# Side-chain swaps in a nanobody against a Ruminobacter HPt domain

The target was an HPt (histidine-containing phosphotransfer) domain-containing protein from Ruminobacter.

Target sequence, possibly one domain of the protein: MITDIVNIKYVNEFVSIAGKGPICEGIDMFLNSVEDYLGNCMSYFNKNGFEEAGKELHKIKGAASSIGLTRVSSKAKEIELELLKERDSYALNSRIIELREDILADTKELRNFVMTLSGM

Starting nanobody, numbered sequentially along the chain: EVQLVESGGGLVEAGGSLRLSCVASGLTSSNIVMAWFRQVPGQEREFVSHINWKDGSTYYADSVKGRFTISRDNAKNAMYLQMNELKPDDTAVYYCAAGEYRFDGAALTLKLIFWGQGTQVTVSS

Structure prediction before any mutation:
């Protein structure tokens, strides 16, 4: 369901006040930043910088939430919590791959949804 | 300091037209959204239309779609609302508003910061 992927109420309210432009720019900013955040997370983790790795995931969580990406934000939070409990770099890398795939899929869903709003 | 000054309100017969203006001063950012709201006494403010100052994109409330047109003049820091096919239900005080959006890292934030004093539009039947 799109409601599991996108916070529809939030995006509708944002677009009704500010237009689709800022959300579309937010999607672009997120996509341009995500590779750095994920790369930094793995780099810190491999150096036993577990707090720093968690902060990179926290950035993903906040940025995703700010544009209404509910599933991405929730998954980033889950991985952040798992990182505090489980210190297996192989498992973390697998979770990062899954998150990256969700980011790509869910930003497409969000962009498509926003385009339907501006078409009215 | 940002200041918004509305003008162009007045009395018009149903079916007529008016053009509202909002002149902004003190804007320091390109990440500005400007909007029109309206309010009938005893009711909450109602969104009418907005325009993104950076890319020019627009959005309209369903009640005014096809009748109202929002536009801008970047050189004058001015926003306009062309109101056609006016109905008695359009009678209200019309407010200009401005908000700024920002990015903190990749995180997006919007805050509607400034309001004008309003201009009365009255549509007679």
């Amino acid at each position: 369901m799109i409601t599991d992927i996108v916070n529809i109420k939030y995006v509708n309210e944002f677009v009704s006040i500010a237009g689709k432009g800022p959300i579309c720019e937010g999607i672009d900013m997120f996509l341009n930043s995500v590779e750095d955040y994920l790369g930094n997370c793995m780099s810190y983790f491999n150096k036993n910088g577990f707090e720093e790795a968690g902060k990179e995931l926290h950035k993903i969580k906040g940025a995703a939430s700010s544009i209404g990406l509910t599933r991405v934000s929730s998954k980033a939070k889950e991985i952040e919590l798992e990182l505090l409990k489980e210190r297996d770099s192989y498992a973390l890398n697998s979770r990062i791959i899954e998150l990256r795939e969700d980011i790509l899929a869910d930003t497409k869903e969000l962009r498509n949804f926003v385009m339907t709003l501006s078409g009215m | 300091e940002v200041q918004l000054v509305e003008s162009g309100g007045g009395l018009v017969e149903a079916g007529g037209s008016l053009r509202l203006s909002c002149v902004a001063s003190g804007l320091t950012s390109s990440n500005i959204v400007m909007a029109w709201f309206r309010q009938v006494p005893g009711q909450e403010r109602e969104f009418v239309s907005h325009i993104n100052w950076k890319d020019g994109s627009t959005y309209y409330a369903d009640s005014v779609k096809g009748r109202f047109t929002i536009s801008r003049d970047n050189a004058k820091n001015a926003m306009y609302l062309q109101m056609n096919e006016l109905k008695p239900d359009d009678t209200a005080v019309y407010y200009c508003a401005a908000g700024e959006y920002r990015f903190d890292g990749a995180a997006l934030t919007l805050k509607l910061i400034f309001w004008g004093q309003g201009t009365q539009v009255t549509v007679s039947s």

All structures and binding outcomes here came from computation, and none was measured.

## 1. Y59I

With Y59I, predicted affinity stayed about level, and the starting design remained the baseline. The nanobody's Tyr59, in CDR2, had only grazed the target's Ser16, whereas isoleucine lay against Gly119 and Met120 in the target's C-terminal tail. Reaching the tail in this way brought no apparent benefit.

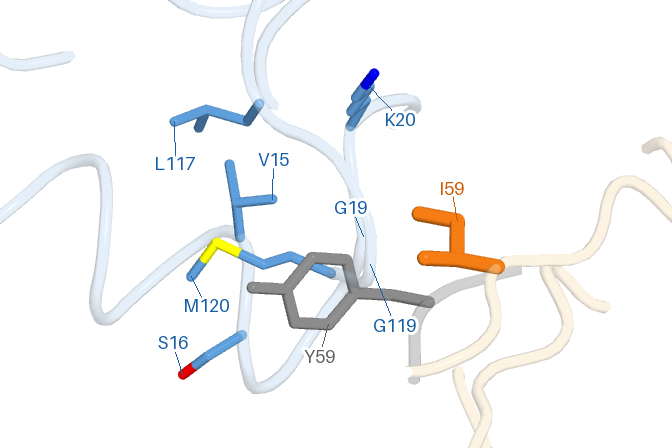
Y59I near the target's Ser16, Gly119 and Met120, with the old side chain gray, the new one orange and target residues blue. Dashes in these pictures mark polar contacts in a single prediction; only those that persist from model to model count as bonds in the text.

## 2. N52Q/K54H

Predicted affinity fell for N52Q/K54H, and both CDR2 swaps were dropped. Asn52 had made only light contact with the target's Ala18, Gly21 and Pro22, but Lys54 had formed a salt bridge with its Glu25. Histidine is shorter than lysine and mostly uncharged, so losing that bridge was a plausible cause. The mutant could not be placed reliably on the target, and the longer Gln52 may also have contributed.

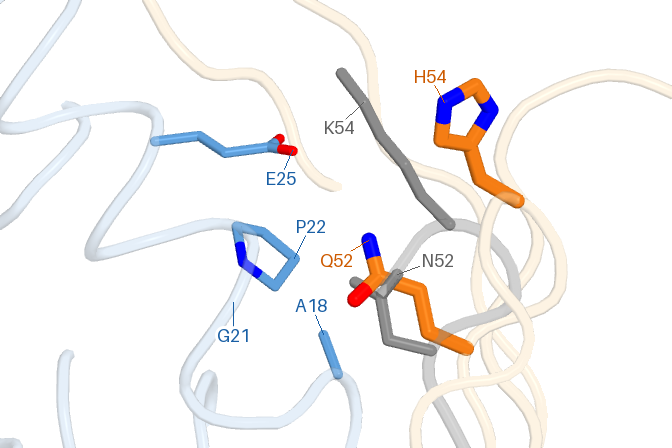
N52Q/K54H beside the target's Ala18, Gly21, Pro22 and Glu25.

## 3. A106G

A106G lowered predicted affinity and was not kept. In CDR3, Ala106 had rested against the target's Tyr37, and with glycine the binding geometry became uncertain. Removing the methyl group takes away a small nonpolar surface and frees the backbone, either of which could have unsettled the loop.

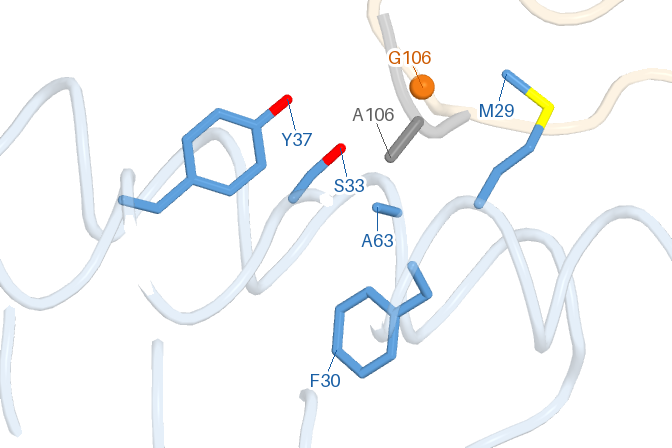
A106G with the target's Met29, Phe30, Ser33, Tyr37 and Ala63.

## 4. L108R/L110Y

The double swap L108R/L110Y sent predicted affinity down sharply, so the baseline stood. Leu108 in CDR3 had nestled among the target's Phe14, Pro22, Ile23 and Ile67, with its backbone hydrogen-bonded to Ser66. Nearby, Leu110 had covered the target's Phe14 and Ile17.

No dependable pose emerged for the mutant. A charged arginine probably suited this hydrophobic patch poorly, and tyrosine may have been too bulky, but their effects could not be separated.

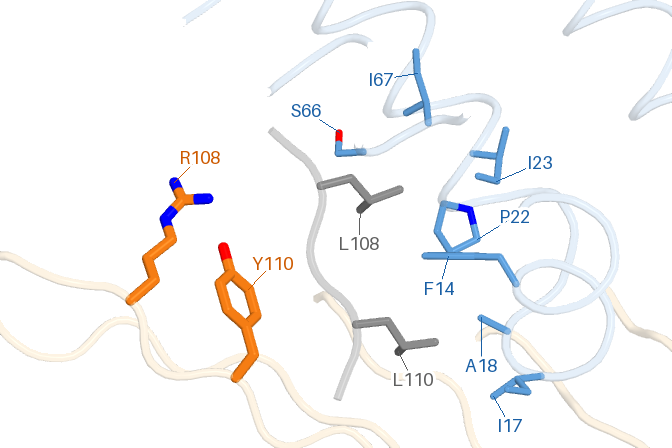
L108R/L110Y, laid onto the baseline's pose, near the target's Phe14, Ile17, Pro22, Ile23 and Ile67.

## 5. S57G/Y101N

S57G/Y101N also produced a large fall in predicted affinity and was discarded. Ser57 in CDR2 had no consistent contact with the target, while Tyr101 in CDR3 had leaned on the target's Pro22. Aromatic rings pack well against proline, and a small, polar asparagine offers no similar face. That was one possible explanation, though the mutant's placement was unresolved and Gly57 could have loosened CDR2.

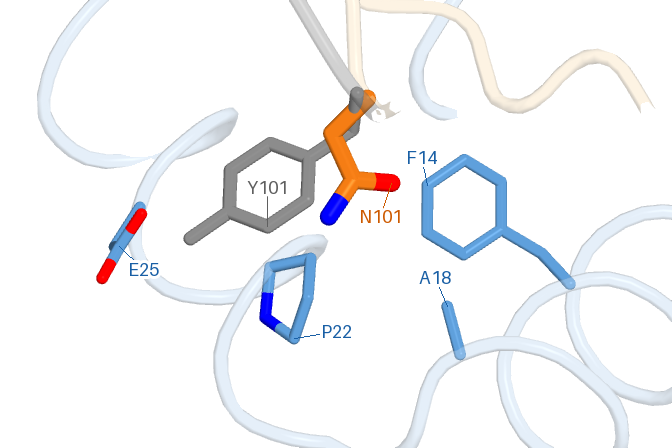
Y101N beside the target's Phe14, Ala18, Pro22 and Glu25.

## 6. V33M/D55Q

For V33M/D55Q, predicted affinity dropped steeply, and neither swap was retained. Val33 in CDR1 had sat against the target's Ala18, and Asp55 in CDR2 had just brushed its Gly21. Both replacements were longer and may have crowded the approach to these small residues. Without a trustworthy model of the bound mutant, that remained a guess.

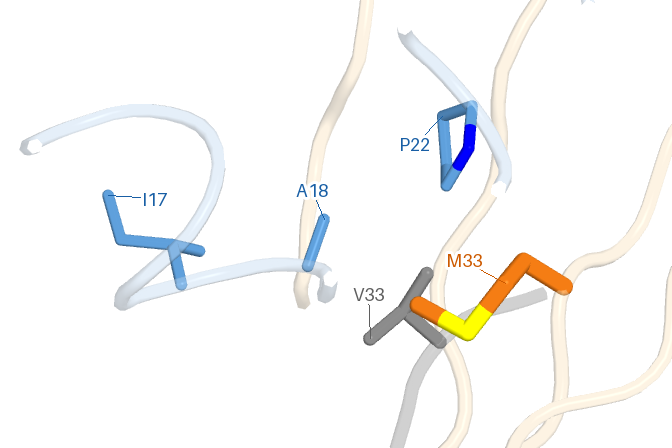
V33M near the target's Ile17, Ala18 and Pro22.

## 7. A107L/L112P

Predicted affinity rose with A107L/L112P, and this CDR3 mutant became the baseline. The swapped residues' own contacts did not explain the gain. Leu107 skimmed the target's Gly62, Ala63 and Ser66 as alanine had, and position 112 lacked a steady contact either way.

Their neighbors did change: the nanobody's Ala106 now packed against the target's Phe30, and its Ile113 against the target's Ile17. Proline restricts the backbone and leucine adds bulk, so either might have helped seat the loop.

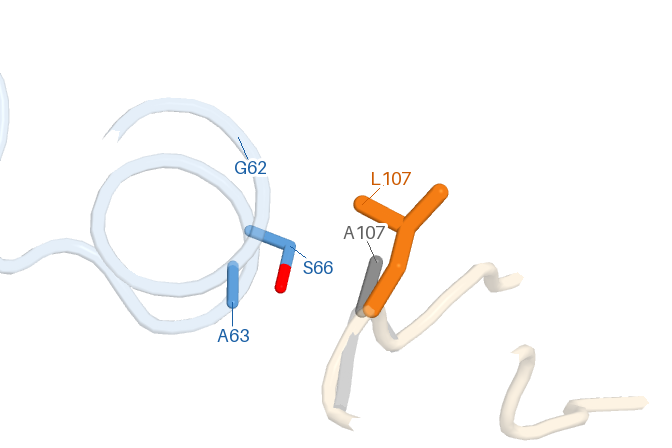
A107L alongside the target's Gly62, Ala63 and Ser66.

## 8. M34L

M34L caused a large drop in predicted affinity and was rejected. Met34 in CDR1 had no lasting contact with the target, yet the mutant lacked a convincing bound arrangement. This position usually points into a nanobody's core, so a branched leucine may have disturbed the support for the loop and the adjacent Val33.

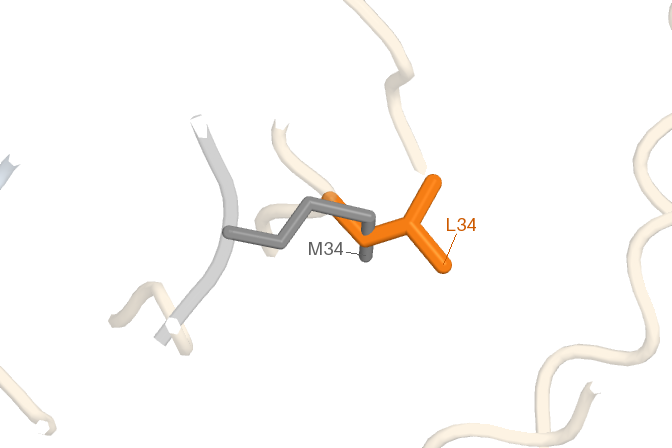
M34L, with no target residue close enough to be drawn.

## 9. Y59F/G99I

Y59F/G99I raised predicted affinity substantially and took over as the baseline. In the preceding baseline, Tyr59 had contacted the target's Val15, Lys20, Leu117, Ser118 and Gly119, and had hydrogen-bonded to the Ser118 backbone. Phenylalanine lost that bond but stayed against Lys20, Ser118 and Gly119.

In CDR3, Ile99 reached the target's Ile17, where glycine had made no regular contact. The nanobody's Tyr101 also gained a hydrogen bond to the target's Glu25, while framework Phe47 lost its packing on Ser16. Added hydrophobic bulk and a stiffer backbone at 99 were plausible benefits, although this mutant alone could not apportion the gain.

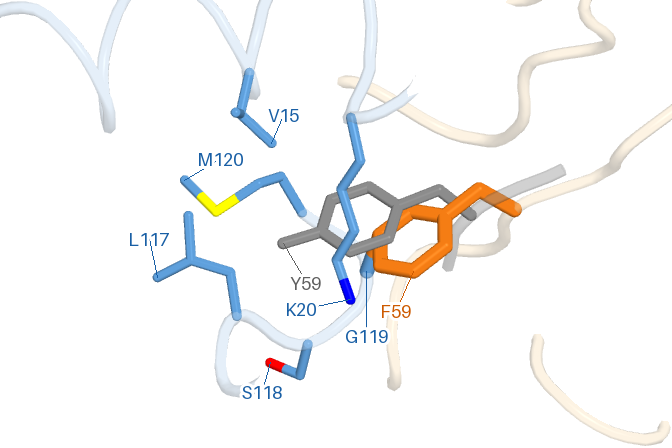
Y59F near the target's Val15, Lys20 and Leu117 through Met120.

## 10. T109S

Predicted affinity was essentially unchanged by T109S, and the baseline kept its threonine. Neither side chain at this CDR3 position engaged the target consistently. The threonine's extra methyl group appeared dispensable, even between the interface residues Leu108 and Leu110.

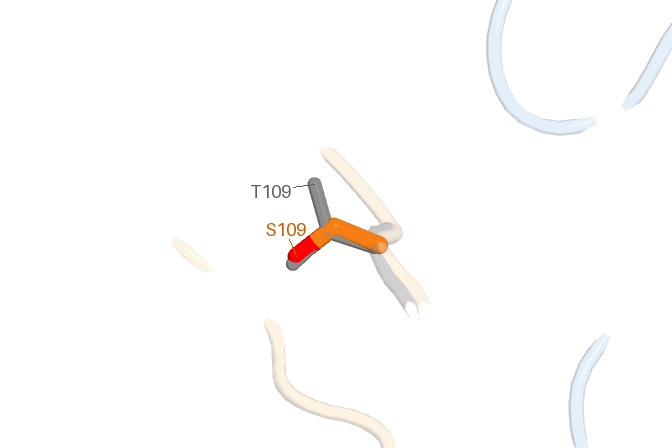
T109S, with no target residue within drawing range.

## 11. F59Y/T109S

F59Y/T109S left predicted affinity about where it was, so Phe59 and Thr109 stayed. The restored tyrosine packed only on the target's Ser118, giving up Lys20 and Gly119, and Ser109 again stayed clear of the interface. Since T109S had been neutral alone, the choice of ring at 59 seemed to matter little. That pointed to G99I as the main source of the gain in mutant 9.

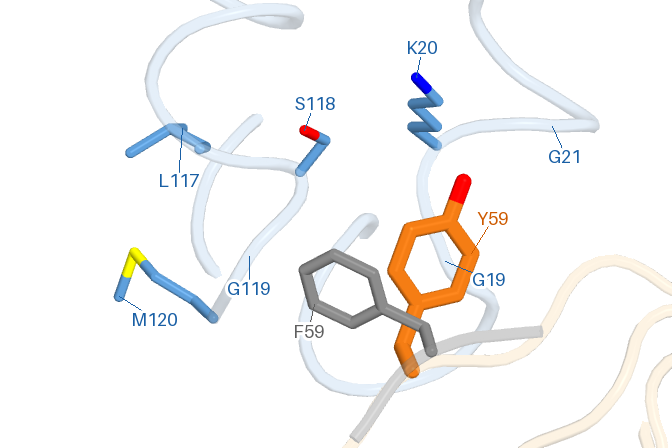
F59Y beside the target's Lys20, Ser118 and Gly119.

## 12. K54I/Y101L

Predicted affinity fell a long way with K54I/Y101L, which was set aside. The nanobody's Lys54 and Tyr101 had both engaged the target's Glu25, through a salt bridge and a hydrogen bond respectively, and Tyr101 had also covered Pro22. Neither aliphatic replacement could make those polar interactions. No clear docking arrangement was found, perhaps in part because the carboxylate had lost these partners.

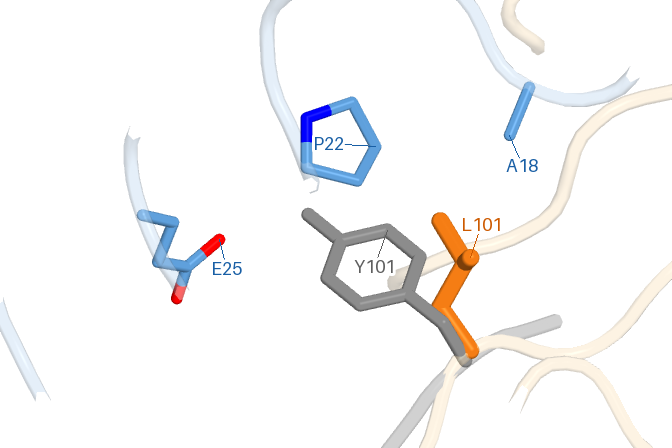
Y101L near the target's Ala18, Pro22 and Glu25.

## 13. K54N/F103H

K54N/F103H reduced predicted affinity and was not carried forward. Asn54 made only glancing contact with the target's Glu25, in place of the salt bridge. In CDR3, Phe103 had spread across the target's Glu25, Gly26 and Met29. Histidine still packed on Glu25 and Met29 and added a hydrogen bond to Glu25, but lost Gly26.

Elsewhere, the nanobody's Tyr101 gained packing on Glu25, and its Leu107 lost the packing it had by then made on Gly62. The new contacts apparently could not make up for the missing charge, the smaller ring, or both.

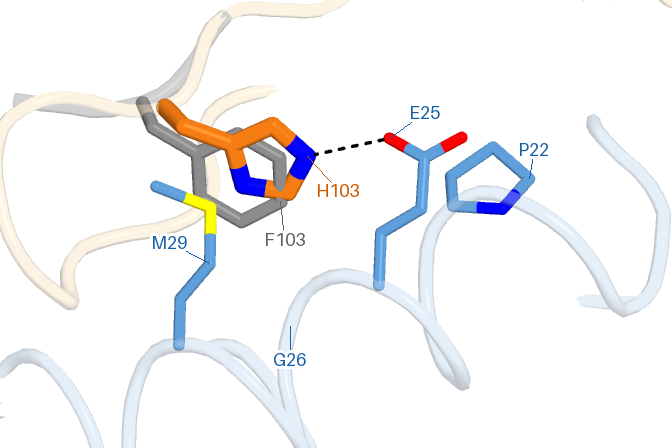
F103H against the target's Pro22, Glu25, Gly26 and Met29.

## 14. F59H/Y101D

With F59H/Y101D, predicted affinity plunged, leaving the baseline in place. Phe59 had lain against the target's Lys20 and tail, and Tyr101 against its Pro22 and Glu25. The mutant's orientation was too uncertain for new contacts to be read. Aspartate was the likelier culprit, since it removed the ring and would put a negative charge near Glu25, while position 59 had tolerated other swaps. Histidine there was not tested alone, however.

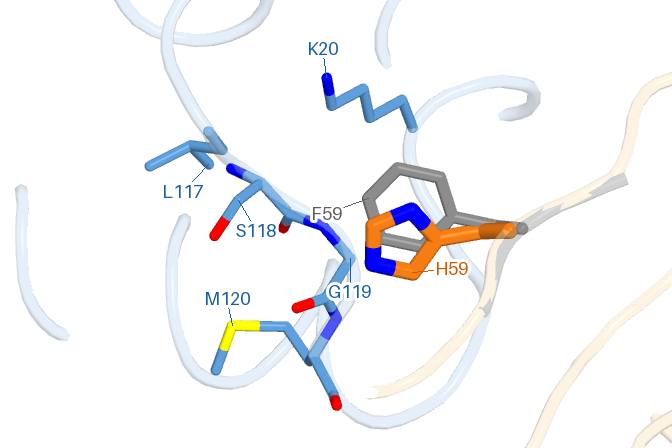
F59H, superimposed on the baseline's pose, near the target's Lys20, Ser118 and Gly119.

## 15. G105Y/L107S

A large fall in predicted affinity followed G105Y/L107S, and both CDR3 swaps were dropped. Gly105 had lightly touched the target's Met29 and Tyr37, and the much larger tyrosine merely grazed Tyr37 and Lys59. Ser107 traded leucine's packing on the target's Gly62 for faint contact with Gly62, Ala63 and Ser66.

Between the swaps, the nanobody's Ala106 lost its packing on Phe30 and Tyr37 and its backbone hydrogen bond to Tyr37. This suggested a displaced loop tip, which a hydrogen bond gained between His50 in CDR2 and the target's Ile17 backbone did not offset.

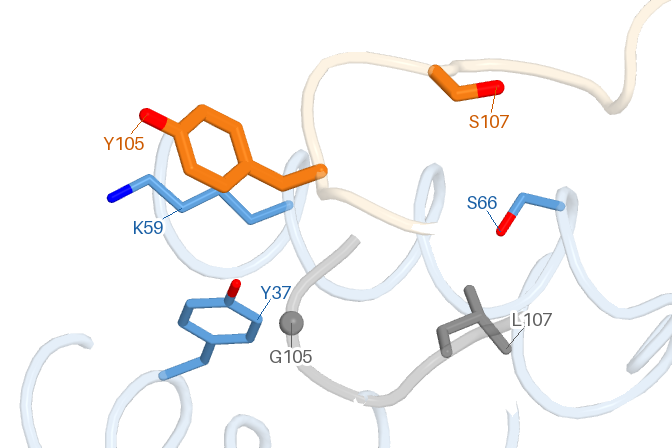
G105Y/L107S near the target's Tyr37, Lys59 and Ser66, with the baseline nanobody laid onto the mutant's pose.

## 16. I99R/F103Y

I99R/F103Y cut predicted affinity severely and was discarded. Arg99 still packed on the target's Ile17. Tyr103 kept the ring's contacts with the target's Glu25, Gly26 and Met29, and added hydrogen bonds to Glu25 and the Pro22 backbone. Meanwhile, the nanobody's Tyr101 lost its bond to Glu25, and Leu110 lost contact with Ala18.

Burying a charge beside Ile17 may have been costly, or the new hydroxyl may have competed with Tyr101. Either way, the new hydrogen bonds did not rescue the mutant.

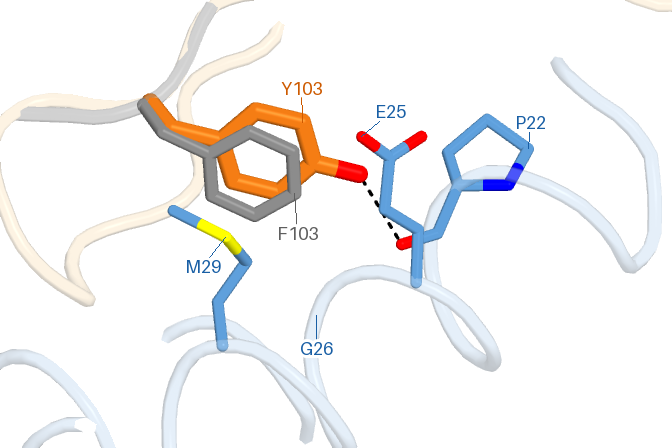
F103Y beside the target's Pro22, Glu25, Gly26 and Met29.

## 17. L110P

Predicted affinity declined with L110P, so leucine was retained. Leu110 had spanned the target's Phe14 and Ala18, whereas proline reached only Phe14. The losses spread further, as the nanobody's His50 came away from Gly19, Phe59 from Ser118 and Leu108 from Pro22. Proline's shorter reach and constrained backbone probably altered how the whole binding face sat.

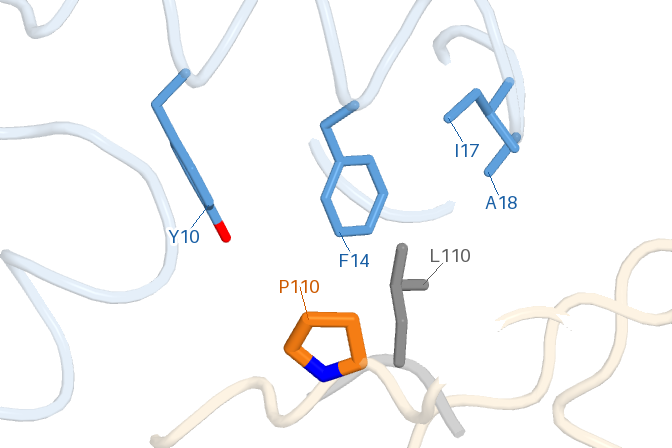
L110P near the target's Tyr10, Phe14, Ile17 and Ala18.

## 18. N52L

N52L increased predicted affinity and became the baseline. Its direct contacts offered little explanation: Asn52 in CDR2 had brushed the target's Gly21 and Pro22, and leucine brushed only Gly21.

Further away, framework Phe37 and Phe47 gained packing on the target's Ile17 and Ser16 respectively. The nanobody's His50 formed a hydrogen bond to the Ser16 backbone, while its Ile99 lost contact with Ile17. Leucine may have reseated the nanobody slightly, in favor of these framework contacts.

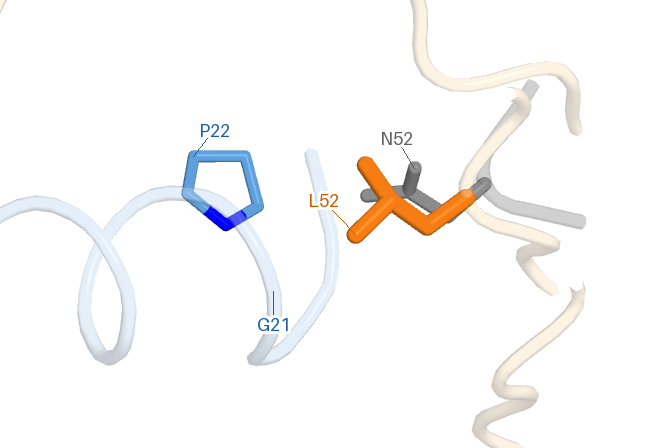
N52L beside the target's Gly21 and Pro22.

## The resulting design

Mutant 18 was the best overall, carrying N52L/Y59F/G99I/A107L/L112P. Its predicted affinity was far above that of the starting nanobody, and its interface was modelled with confidence.

Final sequence: EVQLVESGGGLVEAGGSLRLSCVASGLTSSNIVMAWFRQVPGQEREFVSHILWKDGSTFYADSVKGRFTISRDNAKNAMYLQMNELKPDDTAVYYCAAIEYRFDGALLTLKPIFWGQGTQVTVSS

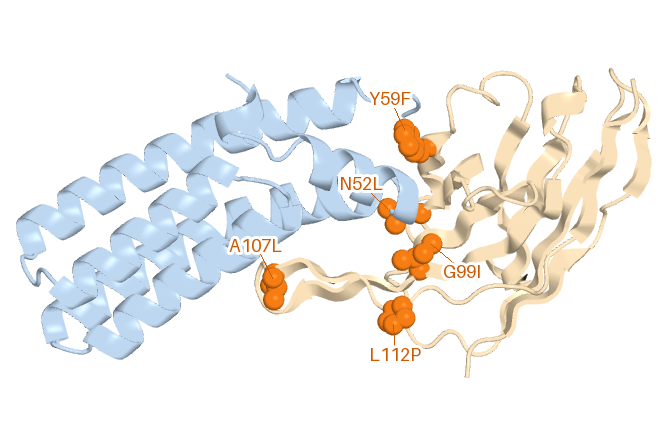
The whole final complex, with the target pale blue, the nanobody pale orange and side chains that differ from the start as orange spheres.

## What this target wants from a binder

The predictions favored hydrophobic coverage of the target's Phe14, Ile17, Ala18, Pro22, Ile23 and Ile67. The nanobody supplied it through leucines at 108 and 110, a compact Val33 and framework Phe37, while His50 hydrogen-bonded to the target's backbone at Ser16 and Ile17. Around the target's Glu25, the favored combination was a positive Lys54, a hydrogen-bonding aromatic Tyr101 and a nonpolar Phe103 ring extending over Gly26 and Met29. Those three were only swapped alongside other residues, so their individual worth remained uncertain.

The modelled gains also seemed to depend on loop seating. They favored Ala106 against the target's Phe30 and Tyr37, Leu107 with Pro112, and hydrophobic residues at 52 and 99, with Gly105 and Met34 left intact. Positions 59 and 109 were more forgiving of the similar side chains tried there.

The predictions argued against A106G, L110P and M34L individually. The paired swaps suggested also avoiding charges at 99 or 108, an acid at 101, bulk at 105, and trading nonpolar packing for extra hydrogen bonds.